The target is a family 2 glycosyl transferase from Pseudomonadota, or possibly one domain of it. The site lies where helices meet loops, and offers a binder a mixture of aromatic, aliphatic and positively charged side chains. The binder is a nanobody of 115 residues, numbered sequentially along its chain and not by an antibody scheme.

Target sequence: MISGSLVLFHNDPSIFGQAITSFLEGCDGVLYIVDNSEYQSHHELFENSRVKYTFLGCNIGFGAAHNYAIHRLFPISDIHLILNPDVRFKPDVLPFLSKKMEAELDIGAMMPKVLYPNGELQYLCKLLPSPATLFFRRFIPISYFQNIINRRYELHALSEEHSAEIPSISGCFMLARTSIALKIGGFDTRYFMYMEDVDLVRRIGDHARILYEPYVFVEHGYAKGSYKNRALLIIHLKSAIKYFNKWGWFYDPIRILRNKKVIRLMHKL

Starting nanobody: EVQLVESGGGLVQTGDSLRLSCAASGSVSSIDIMAWFRQAPGKQRELVARVTSLGFTFYADFAKVRFTISRDTAKQTVYLQMSSLRPEDTAVYYCAVSYRRKPYWGQGTQVTVSS

In silico complex, binder last:
Amino acid sequence: MISGSLVLFHNDPSIFGQAITSFLEGCDGVLYIVDNSEYQSHHELFENSRVKYTFLGCNIGFGAAHNYAIHRLFPISDIHLILNPDVRFKPDVLPFLSKKMEAELDIGAMMPKVLYPNGELQYLCKLLPSPATLFFRRFIPISYFQNIINRRYELHALSEEHSAEIPSISGCFMLARTSIALKIGGFDTRYFMYMEDVDLVRRIGDHARILYEPYVFVEHGYAKGSYKNRALLIIHLKSAIKYFNKWGWFYDPIRILRNKKVIRLMHKL
Amino acid sequence: EVQLVESGGGLVQTGDSLRLSCAASGSVSSIDIMAWFRQAPGKQRELVARVTSLGFTFYADFAKVRFTISRDTAKQTVYLQMSSLRPEDTAVYYCAVSYRRKPYWGQGTQVTVSS
């Protein structure tokens, strides 16, 4: 059984309605909608028998909101979709991905190809970050070196024709094995926003494979000025500091090992 | 295969404490998730508490204050310490585990709380 969770925070009902419809058409499972908004969101699909809407009335953070659903899944769900409200996809995407996870029990998390609405690829498969990739590239004044670091970090050479094990995938559309997500306690709620998906995927990777599956795709909307918003930048920096305090600023052998593995794979392609 | 044996149920009075145990047997090397569910007459089965092999716990809202889940990894046994029992806690309590990514259920143990 596939379940899903979708976190709302002041989202446009016409946008998140497409995500709900995509889930409901793609599987027979239940979608848990957790509303972090100050005021209740409205949509006709909240009355659907396979949609479980919960209004929290306050923003508890992205990971904590998904945890509200995740902690309630055992034993009902085998595979859980973490889904952003601005994602849409065709009905064949979830069956394709879930069949692969059912056939290969060592897969712990999976992400498909992610496109912008204009059809261009979003580079959401990433290396595990280092302080250099998150902090110090912003202080490098030469765009040439910034471009080299970004292209490597974002795995721009990754094949669009073959599955690959990768160290980090995005929480915008992520299938996770429910038993592993529960075993590791779900999202670490010390992250209010940003880095929580990086941390979750890293911890899943201790127990199972993290797979990129380019044979199907989803559409995910454009980032709307998040880098220009000072409040969101501060939240991101705080989360990055928490991440490196947890995993190490200067010594992180798991990052080195997993990043080298995927870099070697890309050189062979 | 995993076999689950619950014990510790019975008839108690309001305000009493009761300790449930569930032992997992068979050729099991590790169990990722151990949990307690309950089903009152005419109600759906609901989660009470869960503990993982990494020590993460989760409690249903009704259980957060009064119930404590624990496990003995060496014995592959999960416990539910229930205190300040109320008549509404009357139910069949089921042990459940996740082993090799599959759920297994016990037969259940009756807990009855009299006024």

One side of the site comprises the target's Y68, H71, R72, F74 and P75. The other includes S179 and the stretch from L182 to G185, with L105 nearby. Each mutant is built on the baseline, the best design so far, and compared with it. All structures and outcomes here are computed predictions, untested by experiment.

## Mutant 1: positions 33, 52, 53 and 103

The swaps are I to Y at position 33, T to W at 52, S to D at 53 and P to L at 103. In CDR1, I33 touches the target's F74, S179 and L182. In CDR2, T52 hydrogen-bonds to the backbone of target K183, a residue that S53 only grazes. In CDR3, P103 rests against target F74 and P75.

The set is predicted to reduce affinity sharply, and no reliable binding geometry emerges. Large rings at 33 and 52 may crowd the interface, but no single swap can be blamed.

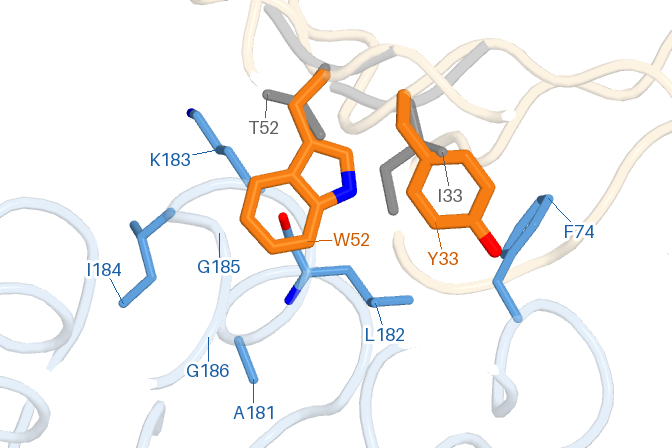
T to W at 52 and I to Y at 33, laid onto the baseline pose near target F74, L182 and K183, with old side chains gray, new ones orange and target residues blue. In every panel, a dashed line is a polar contact in that particular model; the text counts only contacts that most of the models share.

## Mutant 2: position 101

The swap is R to K at position 101, in CDR3. The arginine hydrogen-bonds to the backbone of target L105 and touches I180 and the like-charged R177.

For this binder, the swap is predicted to be about neutral. Lysine touches L105 and stays near R177, without the hydrogen bond, which suggests that this bond contributes little. The baseline keeps arginine.

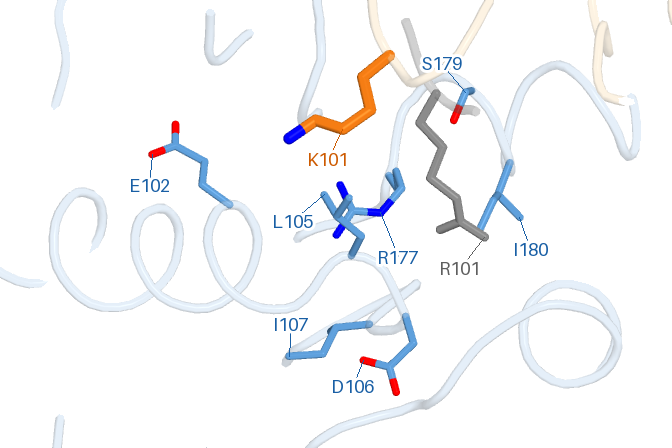
R to K at 101, with target L105, R177 and I180.

## Mutant 3: position 97

The swap is V to R at position 97, a CDR3 residue in marginal contact with target F74.

Against the baseline, this mutant loses on predicted affinity, and valine stays. Arginine touches F74 just as lightly, so the contacts do not explain the loss. A long, charged side chain may disturb the base of the loop.

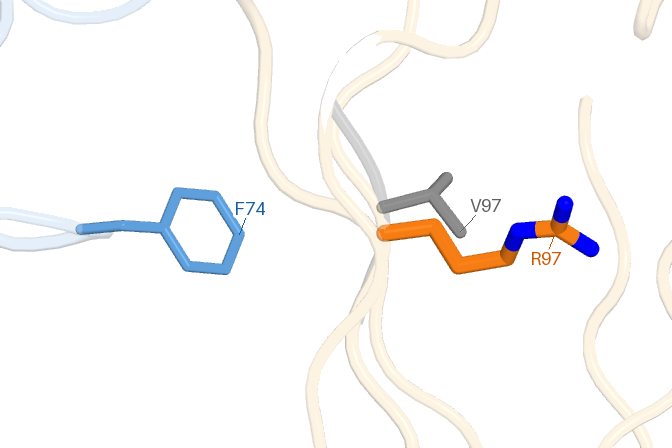
V to R at 97, with target F74.

## Mutant 4: position 58

The swap is F to M at position 58, in CDR2, where the phenyl ring lies against target H71.

The swap seems, in the model, to disfavor complex formation and is dropped. Methionine still reaches H71, but the binder's I33 loses contact with target F74. The cost may therefore come from a shift in how the nanobody sits.

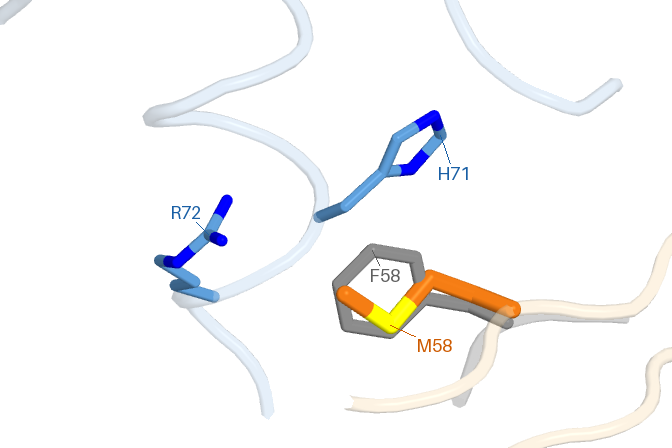
F to M at 58, with target H71 and R72.

## Mutant 5: position 103

The swap is P to T at position 103, where proline meets target F74 and P75.

The mutant is predicted to associate about as readily as the baseline, which stands. Threonine touches the same residues, so a compact side chain appears sufficient without proline's ring.

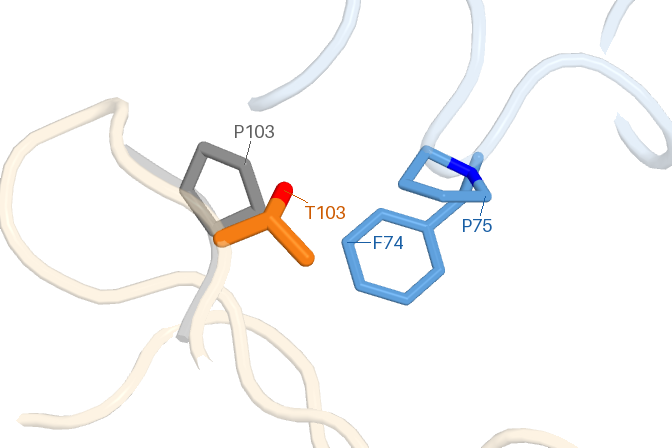
P to T at 103, with target F74 and P75.

## Mutant 6: positions 50, 52, 98 and 101

The swaps are R to G at position 50, T to V at 52, S to R at 98 and R to L at 101. In CDR2, R50 hydrogen-bonds to the side chain and backbone of target H71. T52 and R101 bond to the backbones of target K183 and L105, respectively, and S98 in CDR3 touches target F74.

With these swaps, the complex is expected to be far less stable, and the nanobody cannot be placed with confidence. Several hydrogen-bonding side chains vanish at once, while a bulky charge arrives beside F74. Any of these changes could contribute, and none is kept.

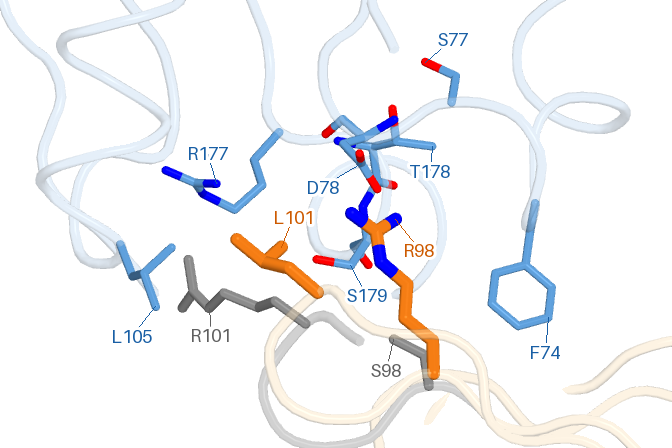
R to L at 101 and S to R at 98, laid onto the baseline pose near target F74, L105 and R177.

## Mutant 7: positions 33, 53, 58 and 98

The swaps are I to V at position 33, S to D at 53, F to L at 58 and S to D at 98. I33 and S98 both touch target F74, F58 meets target H71, and S53 lies at the fringe of target K183.

The combination is predicted to be strongly affinity-reducing, with no dependable pose, and is discarded. Trimming hydrophobic side chains while placing a carboxylate near F74 could weaken the nonpolar contact. Aspartate at 53 also appears in mutant 1, but is never examined alone.

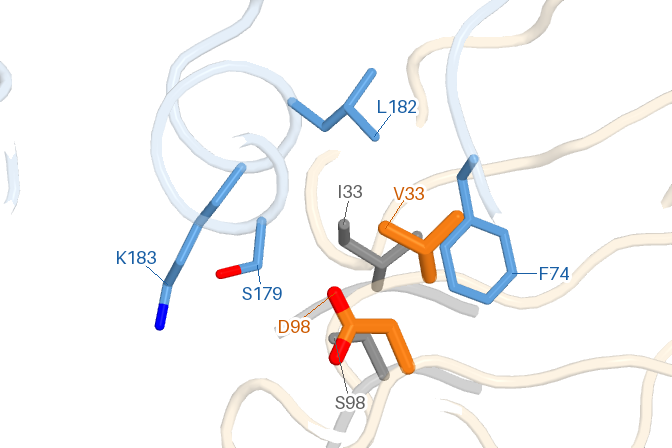
I to V at 33 and S to D at 98, with target F74, S179 and L182.

## Mutant 8: position 50

The swap is R to K at position 50, where arginine lies against target H71 and bonds to its side chain and backbone.

For this binder, the swap is predicted to hinder binding, so arginine remains. Lysine keeps the backbone bond but loses the one to the histidine ring, and binder I33 parts from target S179. Positive charge alone seems insufficient; a flat group may suit the histidine better.

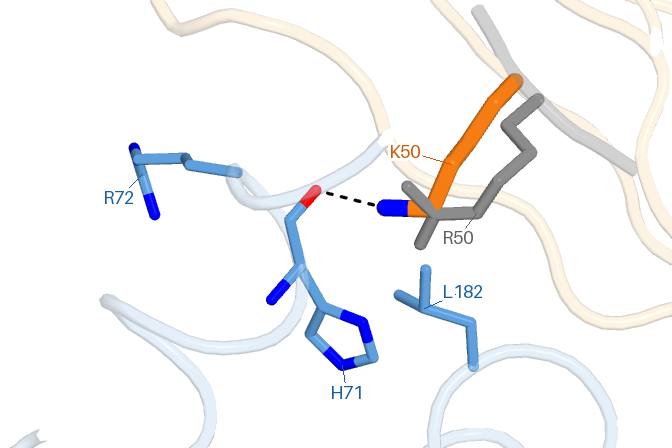
R to K at 50, with target H71, R72 and L182.

## Mutant 9: position 32

The swap is D to R at position 32, in CDR1. The aspartate touches target K183 and forms a salt bridge with it.

Against the baseline, this mutant loses heavily on predicted affinity and is set aside. No credible pose is found. The likely cause is charge reversal, which replaces attraction to the lysine with repulsion.

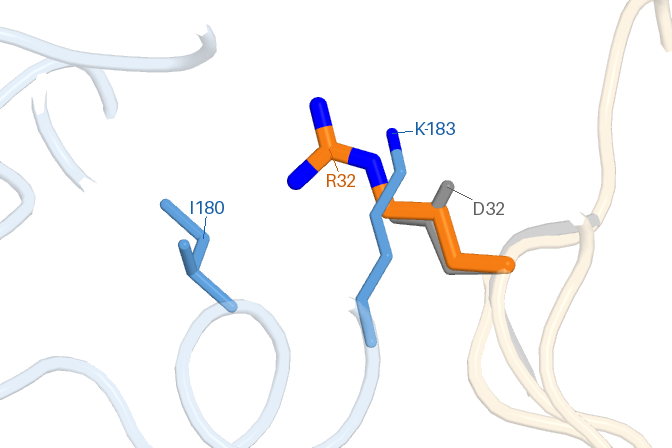
D to R at 32, laid onto the baseline pose near target I180 and K183.

## Mutant 10: position 50

The swap is R to Y at position 50, again replacing the arginine that hydrogen-bonds to target H71.

Relative to the baseline, the swap is predicted to favor complex formation, and this mutant becomes the baseline. Tyrosine bonds to the H71 side chain, gives up the backbone bond and reaches target L182. Binder F56 gains contact with H71 but leaves I184, I33 leaves S179, and R101 loses its bond to L105.

The ring probably helps by bridging H71 and L182, and so the two sides of the site. It also removes a positive charge from the vicinity of target R72.

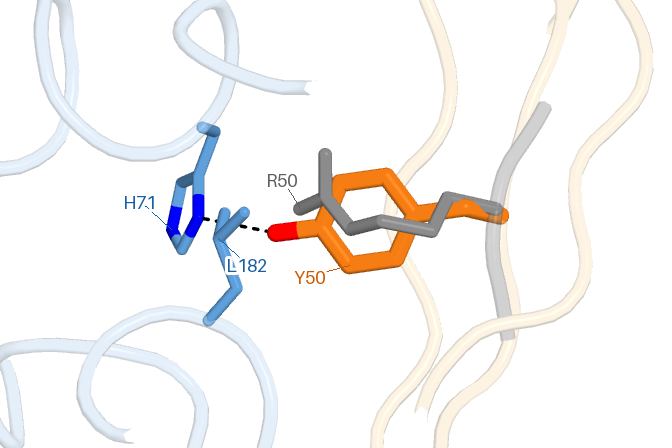
R to Y at 50, with target H71 and L182.

## Mutant 11: position 52

The swap is T to L at position 52. Threonine sits against target K183 and hydrogen-bonds to its backbone.

The mutant is predicted to associate far less readily, without a trustworthy pose, and is not retained. Leucine is larger and has no hydroxyl, so it probably both crowds the backbone and forfeits the bond. The setbacks of mutants 1 and 6, with tryptophan and valine here, fit this reading without proving it.

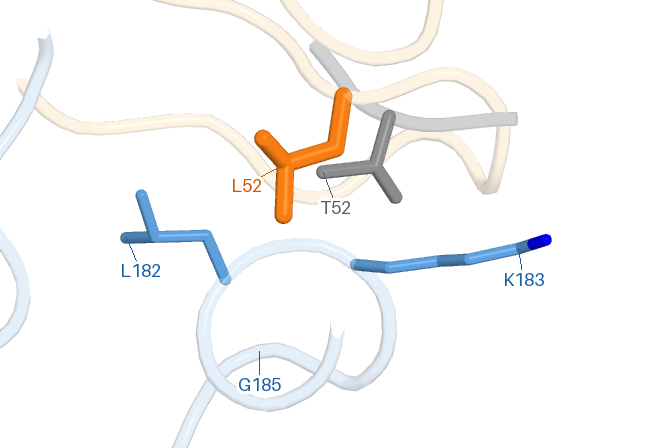
T to L at 52, with target L182, K183 and G185.

## Mutant 12: position 98

The swap is S to N at position 98, beside target F74.

With asparagine, the complex is expected to be about as stable as before, and serine stays. The amide touches F74 and finds no new partner, so one small polar group seems as good as the other.

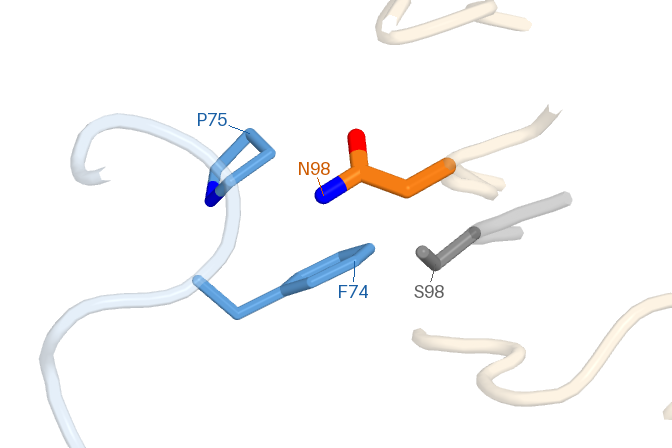
S to N at 98, with target F74 and P75.

## Mutant 13: position 52

The swap is T to S at position 52, removing a methyl group from the residue bonded to the backbone of target K183.

The swap is predicted to enhance affinity and enters the baseline. Serine keeps both the bond and the contact with K183, so the contacts alone do not explain the gain. Together with the leucine result, it suggests a tight space that suits a hydroxyl with minimal bulk.

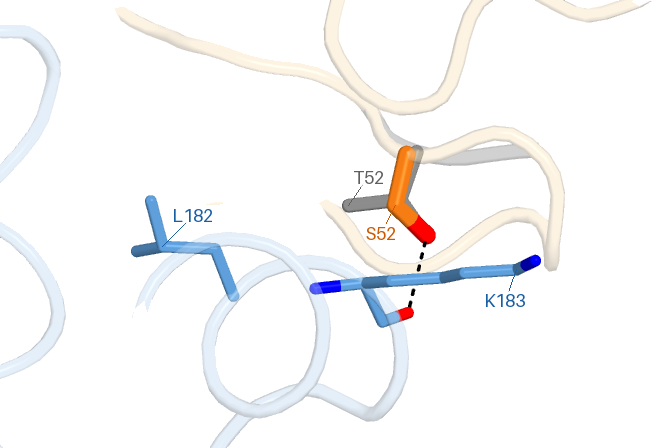
T to S at 52, with target L182 and K183.

## Mutant 14: position 103

The swap is P to T at position 103, now alongside the binder's Y50 and S52. Proline still lies against target F74 and P75.

For this binder, the swap is again predicted to be roughly neutral, leaving the baseline unchanged. Threonine preserves those contacts, so the tolerance seems to hold in both backgrounds.

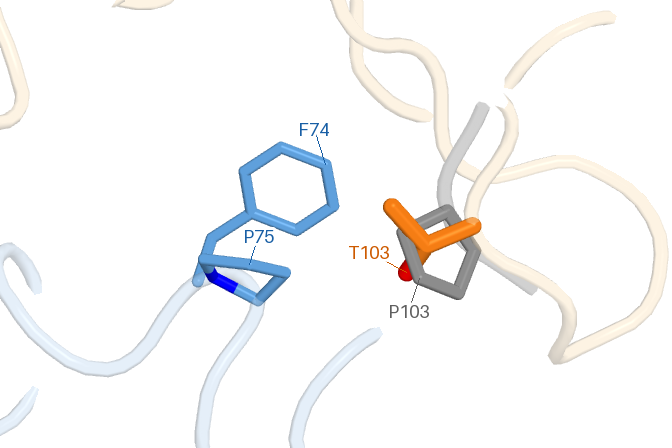
P to T at 103, with target F74 and P75.

## Mutant 15: positions 32, 58, 98 and 103

The swaps are D to E at position 32, F to A at 58, S to Y at 98 and P to T at 103. D32 pairs with target K183, and F58 now touches target H71 and R72. S98 meets target F74, and P103 meets both F74 and P75.

Against the baseline, this mutant wins on predicted affinity, and all four swaps are carried forward. E32 keeps the salt bridge, A58 touches only H71, Y98 spans F74 and S179, and T103 keeps proline's partners. Binder Y50 trades its hydrogen bond to H71 for one to the L182 backbone. The framework's D61 gains a bond to target Y68, while binder R101 leaves target R177.

Tyrosine may cover F74 more fully, and alanine may let the framework approach. Since methionine at 58 is unfavorable, the effect there may depend on size or on the accompanying swaps. No single swap can take the credit.

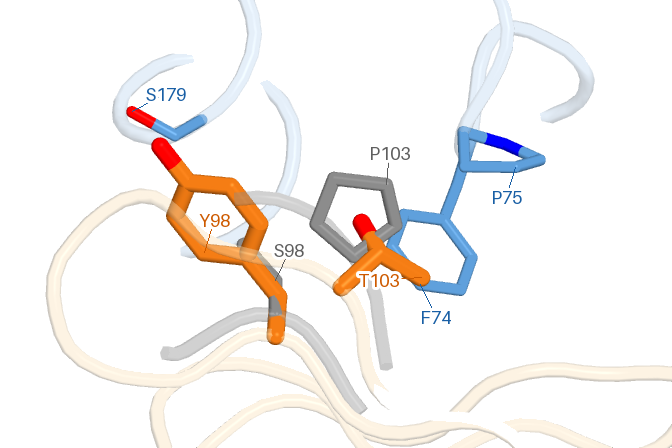
P to T at 103 and S to Y at 98, with target F74, P75 and S179.

## Mutant 16: position 56

The swap is F to N at position 56, in CDR2, where the ring rests against target G185.

Relative to the baseline, the swap is predicted to disfavor complex formation, and phenylalanine stays. Asparagine touches target I184 and G185 and hydrogen-bonds to the backbones of K183 and I184. Binder Y50 regains its bond to H71, but E32 loses its salt bridge with K183. The new bonds, which must compete with water, apparently do not repay the loss of the ring and the ion pair.

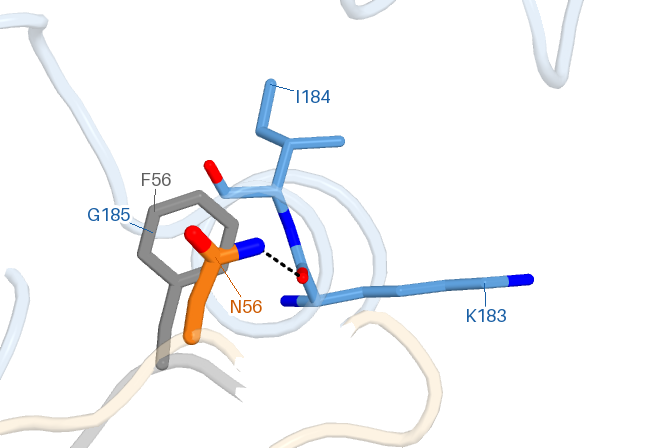
F to N at 56, with target K183, I184 and G185.

## The resulting design

Mutant 15 is the best design overall, with a confidently modelled interface and predicted binding far better than that of the starting nanobody. It differs from the start by carrying E32, Y50, S52, A58, Y98 and T103.

Final nanobody: EVQLVESGGGLVQTGDSLRLSCAASGSVSSIEIMAWFRQAPGKQRELVAYVSSLGFTAYADFAKVRFTISRDTAKQTVYLQMSSLRPEDTAVYYCAVYYRRKTYWGQGTQVTVSS

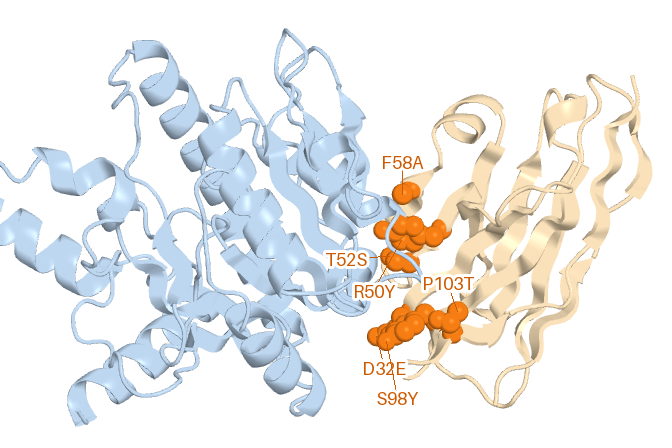
The whole final complex, with the target pale blue, the binder pale orange and the side chains that differ from the start as orange spheres.

## What the target asks of a binder

The predictions favor broad, uncharged cover for the target's F74 and P75, supplied by the binder's I33, A35, F37, A96, Y98, T103 and W105. Proline serves about as well as threonine at 103. They also favor tyrosine at 50, bridging target H71 and L182.

Around target K183, the preferred partners are an acidic residue at 32 and a small hydroxyl at 52, with serine ahead of threonine. The binder's L54 and F56 add nonpolar contact along target K183 to G185. Across the site, binder D61 hydrogen-bonds to target Y68 and forms a salt bridge with R72. Alanine at 58 and tyrosine at 98 are supported only as part of a combination.

The predictions argue against a positive charge at 32, bulk without a hydroxyl at 52, lysine at 50, arginine at 97 and methionine at 58. They also argue against giving up the ring at 56 for extra hydrogen bonds when the salt bridge to target K183 goes with it.